Client: The target is a Streptomyces acyl carrier protein: MTSTMANSQQTTADKDELRAIVARVLELGTEEVTDDAGFRDDLGVDSLALLEIATQIEAAFGVSLTDDDISAADTLDEIQQLLDKARRSDS

The starting nanobody, numbered sequentially, is: DVQLVESGGGVVQPGGSLRLSCVASGYTVSDGATGWYRQAPGKEREKVAHILSNGRTGYADSAKGRFTISRDESKNTVYLQMNSLRPEDTAAYYCRAYVFELRKSYWGQGTLVTVSS

A model of the two together, with the target as the first chain:
Amino acid sequence: MTSTMANSQQTTADKDELRAIVARVLELGTEEVTDDAGFRDDLGVDSLALLEIATQIEAAFGVSLTDDDISAADTLDEIQQLLDKARRSDS
Amino acid sequence: DVQLVESGGGVVQPGGSLRLSCVASGYTVSDGATGWYRQAPGKEREKVAHILSNGRTGYADSAKGRFTISRDESKNTVYLQMNSLRPEDTAAYYCRAYVFELRKSYWGQGTLVTVSS
């Protein structure tokens, strides 16, 4: 019998880890990387850096993302949604 | 110190080919992302291809099917093979790297490509 309840804080812990990775890569404080801040427009993220950050995210969470999905994602929340979708597919 | 040195530019006829090289020092190319960019006179600089640390590549629509990015870790070099060149490919070509361990991006000095009859 396999019965697993997701921790109600699992998405929040994942997002805090994601925020920390992004903030570290961008040399920003974590308070500057808000859930809805636009990577390009608000944070000035270079497109090459964003793609490379996504590879760090894939490695850290054990998922695969496409360059198209990453390029379409504009905020931390949208990246989190991609991670959640990728984890469901991997189960 | 990180340095990126481009080479391989020159003058070619339409339909010709060139291979650009970006030799990196101060880090290992497989530990970072590398992009090739170009800037034609009077235009904004644009990315034409990239290769990420995990080896995944991507191309601008203008480059797909004609340009190939690759790297040779033994020479710490990233290449851009440009085939079927057109006059509109005339530009200064620049190598850019993002090195995650260093939290920084770097530019090379550029190499000029001229495609004319």

Consultant: All structures and outcomes here are computed, and none has been tested experimentally.

Client: What does A33->N/S53->G/Y98->F do to the nanobody?

Consultant: It is predicted to impair binding severely, leaving no reliable pose. In the parent, A33 in CDR1 and Y98 in CDR3 lie against target L48 and E52, while S53 in CDR2 hydrogen-bonds to that glutamate. Disturbing all three may unsettle this patch.

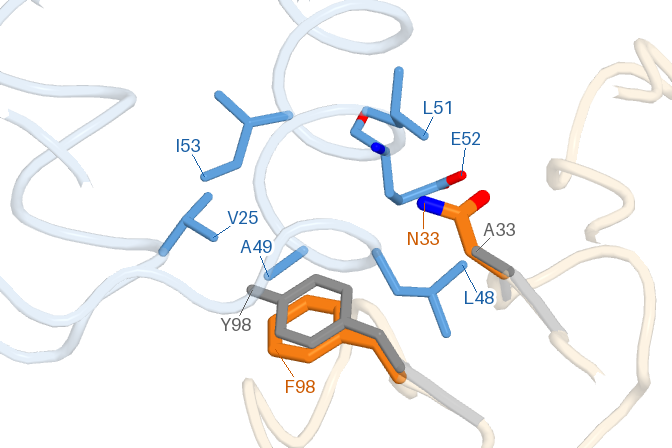
Y98->F and A33->N near target L48, A49 and E52, with old side chains gray, new ones orange and target residues blue. Dashes in these pictures mark polar contacts in a single prediction; only those that persist from model to model count as bonds in the text.

Client: How about A33->N/R56->N/T57->N?

Consultant: This is expected to hurt badly, with no dependable placement. The parent's R56, in CDR2, forms salt bridges with target E58 and D67, while its T57 only grazes D67. A short, neutral asparagine cannot supply that charge pairing, which may contribute.

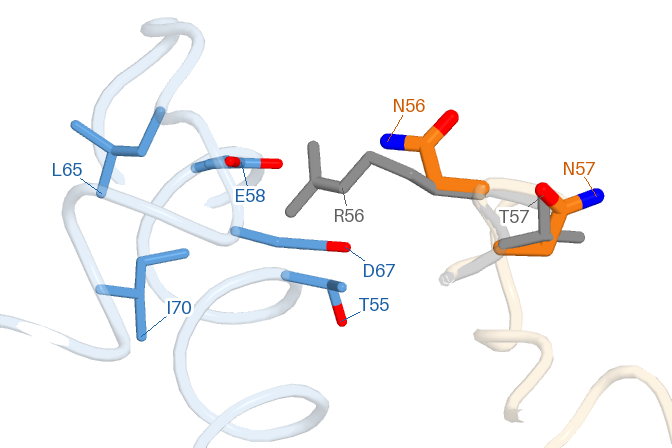
R56->N and T57->N near target E58, L65 and D67.

Client: And G35->Y/L52->S/N54->S?

Consultant: The mutant is predicted to impair binding, and it docks differently. The parent's L52 rests against target L51 and T55, and its N54 against T55. The serines instead brush the target around E78, while the new CDR1 tyrosine hydrogen-bonds to target S71's backbone. Losing leucine's hydrophobic contact may encourage the move.

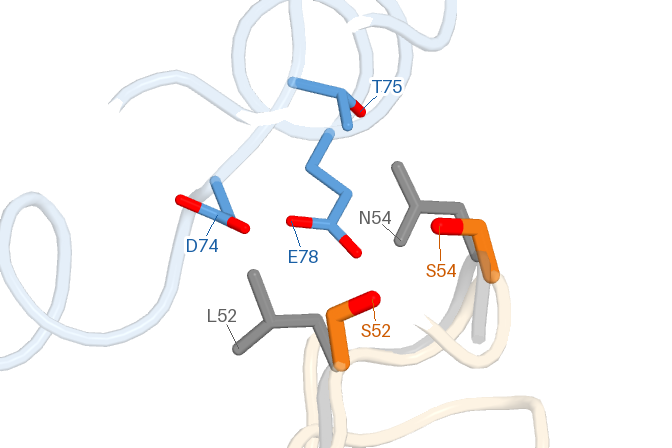
L52->S and N54->S near target D74, T75 and E78, with the old binder laid onto the new pose.

Client: What happens with L52->W/Y98->Q/R103->K?

Consultant: It is expected to hurt greatly, and no credible complex emerges. Tryptophan may crowd target L51 and T55, and glutamine removes the ring covering target L48 and A49. Lysine keeps a positive charge in CDR3, where the parent's R103 sits close to target R24.

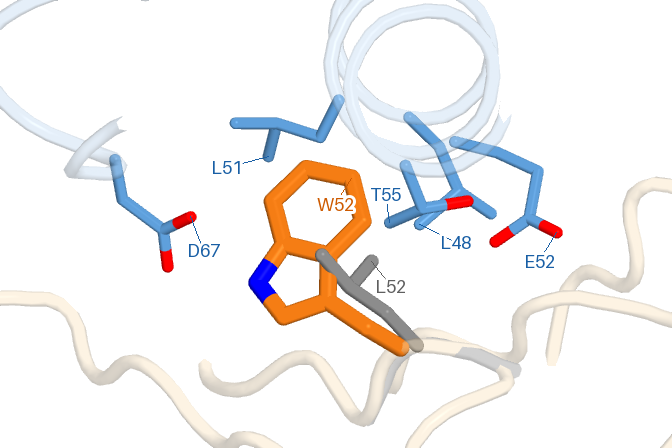
L52->W near target L51 and T55, laid onto the parent's pose.

Client: What about G35->L/L52->T/S53->D?

Consultant: Binding is predicted to be strongly impaired, with the pose uncertain. Aspartate puts a negative charge where the parent's serine bonds to target E52, so repulsion is plausible. Threonine also offers target L51 less hydrophobic surface than leucine does.

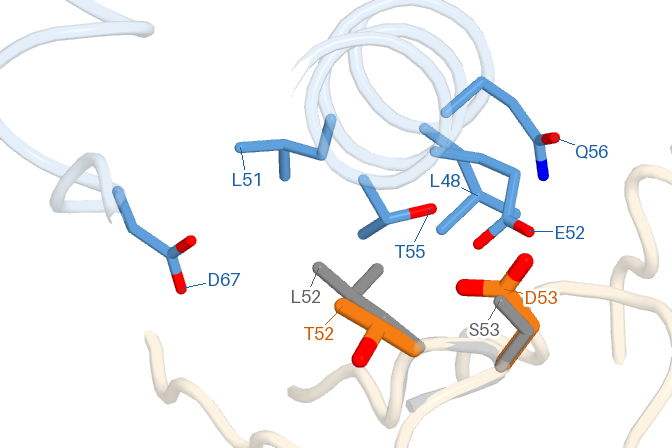
L52->T and S53->D near target L51, E52 and T55.

Client: And Y98->F/L102->T/R103->H?

Consultant: That is predicted to improve binding greatly, so it becomes the parent. Binder F98 keeps the tyrosine's contacts and adds target V25. H103 hydrogen-bonds to the backbone of target R24 and V25 and lies against L26 and E27. Being mostly neutral, it probably also eases repulsion from R24. Binder position 102 makes no lasting contact either way, and R56 loses its bond to target L65's backbone. No substitution can be credited alone.

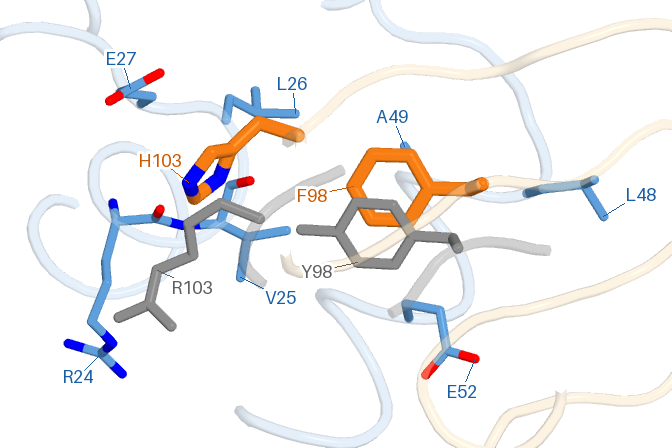
Y98->F and R103->H near target R24, V25, E27 and L48.

Client: From that parent, what does R56->K/R96->Y/F100->G do?

Consultant: It is expected to hurt considerably. Lysine keeps the salt bridge to target E58 but loses D67. In CDR3, tyrosine reduces the salt bridge with target D46 to a hydrogen bond, and glycine removes the ring touching target V25 and E52. These losses probably add up.

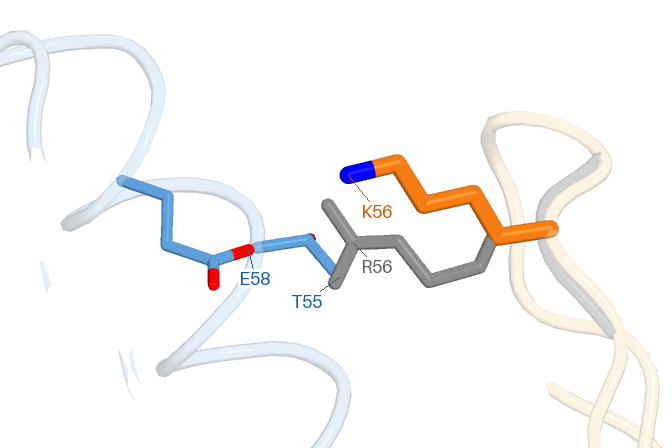
R56->K near target T55 and E58, with the old binder laid onto the new pose.

Client: How does A33->K/T57->S/H103->R fare?

Consultant: The prediction is heavily impaired binding, without a trustworthy pose. Lysine may be too long for alanine's spot against target L48, despite the acidic E52 nearby. Arginine replaces the backbone-bonding histidine and returns a positive charge to the neighborhood of target R24.

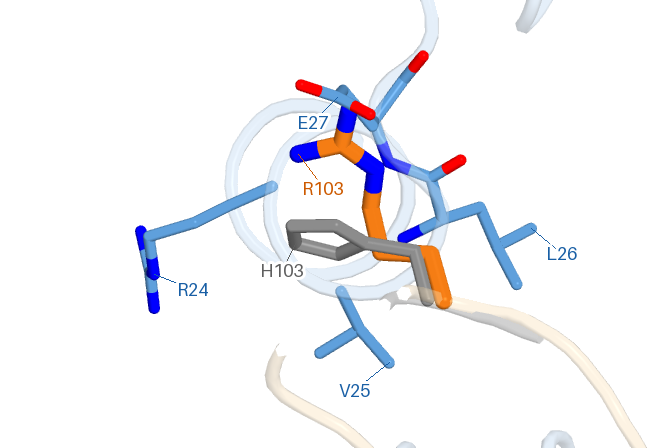
H103->R near target R24, V25, L26 and E27.

Client: And A33->L/S53->T/F98->L?

Consultant: These are expected to hurt a great deal, and the docking is unresolved. The parent's flat F98 ring spans target V25, L48, A49 and E52, which leucine may cover poorly. The other substitutions add branched bulk where the parent hydrogen-bonds to target E52.

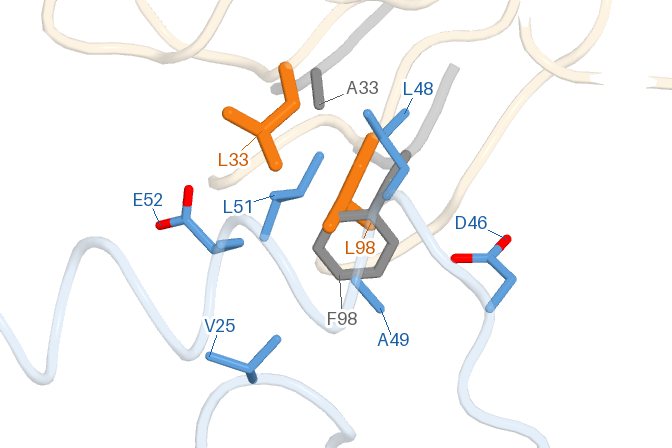
F98->L and A33->L near target V25, L48 and E52.

Client: What about R56->K/A97->V/H103->Y?

Consultant: This mutant is predicted to impair binding markedly. Lysine again holds target E58 but not D67, and binder V97 makes no consistent contact. Tyrosine lies against target I21, R24 and V25 without histidine's backbone hydrogen bonds. Gains elsewhere, including a bond from framework K47 to target S47, apparently cannot compensate.

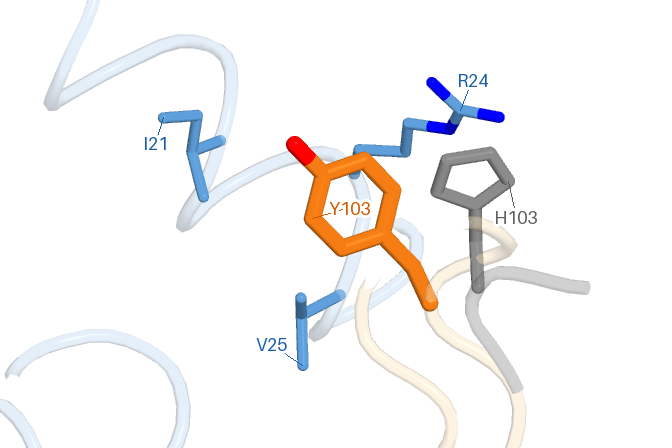
H103->Y near target I21, R24 and V25, with the old binder laid onto the new pose.

Client: And L52->I/G58->S/F98->L?

Consultant: Conservative as they look, they are expected to hurt severely, and no convincing pose remains. Isoleucine reshapes the contact with target L51, serine adds a side chain near target D67, and leucine again replaces the ring over target V25 and L48. Hydrophobicity alone seems insufficient.

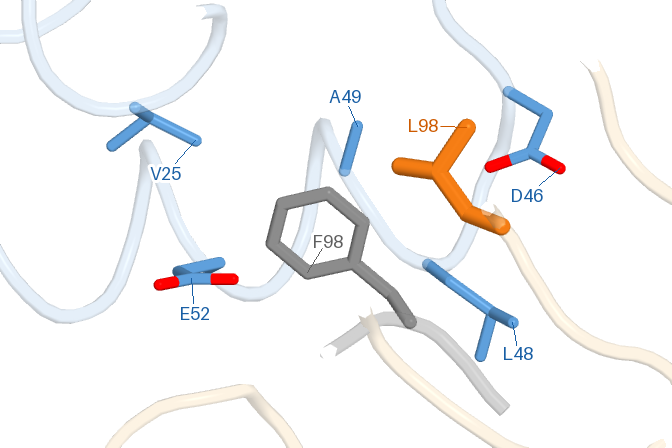
F98->L near target V25, L48, A49 and E52.

Client: What does A33->N/S53->G/R96->S do?

Consultant: It is expected to help, and becomes the new parent. Binder N33 still touches target L48 and now hydrogen-bonds to its backbone, while framework K47 bonds to target S47. Yet positions 33 and 53 lose their bonds to target E52, and serine gives up the salt bridge to target D46, so contacts only partly explain the gain. N33, G53 and F98 also occur together in the first mutant, so their effect seems to depend on the surrounding sequence.

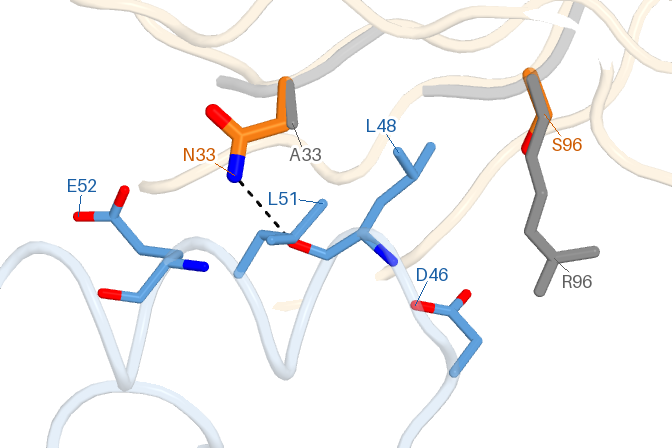
A33->N and R96->S near target D46, L48 and E52.

Client: Building on that, how about N33->Q/R56->I/F98->D?

Consultant: Binding is predicted to be drastically impaired, with no settled placement. Isoleucine cannot pair with target E58, and aspartate puts a charge against hydrophobic target V25 and L48, close to acidic E52. Glutamine may overshoot the target backbone that asparagine reaches.

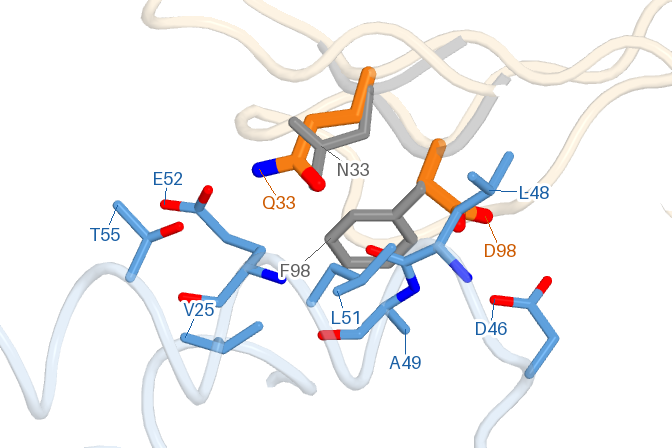
N33->Q and F98->D near target V25, L48 and E52.

Client: And T34->R/S96->L/H103->Y?

Consultant: Here the substitutions are expected to hurt badly, and the pose is unreliable. The parent's T34 and S96 only skim target L48, so larger side chains may crowd the region. Tyrosine again replaces the histidine bonded to the backbone of target R24 and V25.

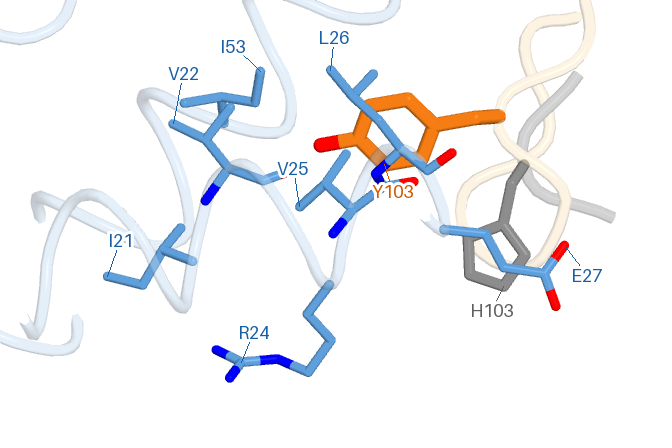
H103->Y near target R24, V25 and E27, laid onto the parent's pose.

Client: What if three starting residues return, with N33->A/F98->Y/H103->R?

Consultant: That is predicted to impair binding substantially. Alanine touches target E52 but loses the bond to L48. Tyrosine bonds to target V25's backbone but leaves L48 and E52. Arginine bonds to target R24's backbone but not V25's, and binder K47 releases target S47. The loosened hold on L48 may matter.

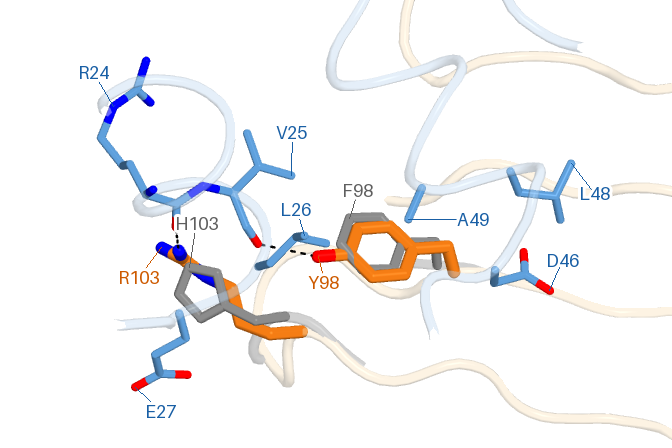
F98->Y and H103->R near target R24, V25, E27 and A49.

Client: And N33->I/F98->L/H103->S?

Consultant: It is expected to hurt greatly, giving no dependable complex. Isoleucine's side chain cannot hydrogen-bond to target L48, leucine removes the aromatic face, and serine is probably too short to match histidine's reach across target R24 to E27.

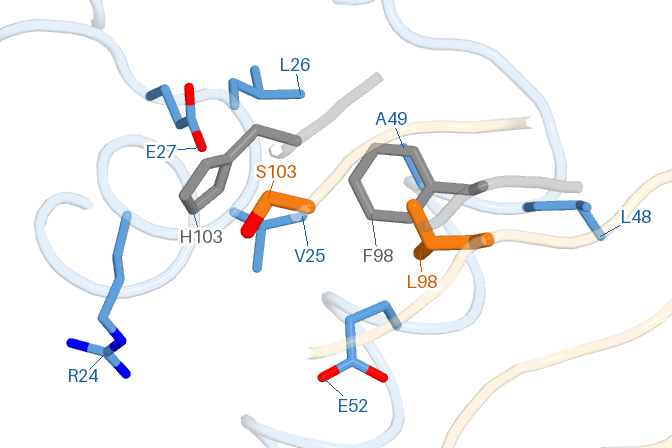
F98->L and H103->S near target R24, V25, E27 and L48.

Client: Which design comes out best overall?

Consultant: The one carrying A33->N/S53->G/R96->S/Y98->F/L102->T/R103->H. It has a confidently modelled interface and is predicted to bind far better than the start: DVQLVESGGGVVQPGGSLRLSCVASGYTVSDGNTGWYRQAPGKEREKVAHILGNGRTGYADSAKGRFTISRDESKNTVYLQMNSLRPEDTAAYYCSAFVFETHKSYWGQGTLVTVSS

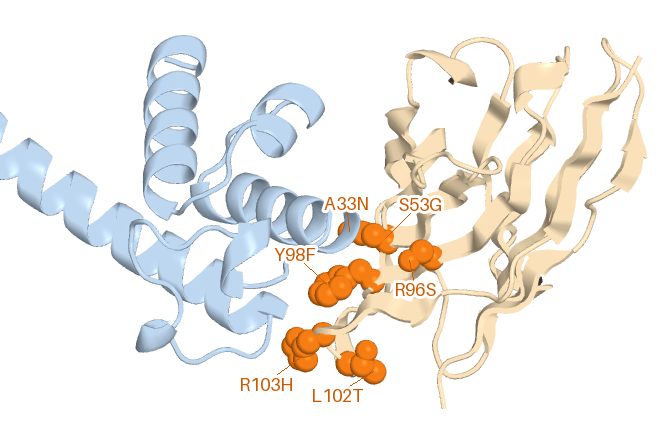
The whole final complex, with the target pale blue, the binder pale orange and side chains that differ from the start as orange spheres.

Client: So what does this target want from a binder?

Consultant: The predictions favor phenylalanine at binder position 98, over target V25, L48, A49 and E52, and histidine at 103, bonding to the backbone of target R24 and V25. In that setting, with small residues at 53 and 96, they favor asparagine at 33 for target L48's backbone. The binder's H50 and L52 cover target L51, R56 pairs with E58, F100 rests against E52, and K47 and S105 hydrogen-bond to S47 and D46 respectively.

They disfavor positive charge near target R24, acidic residues near target E52, losing the ring at binder position 98, and replacing binder L52 or R56. Since every mutant combines several substitutions, each of these preferences is an inference.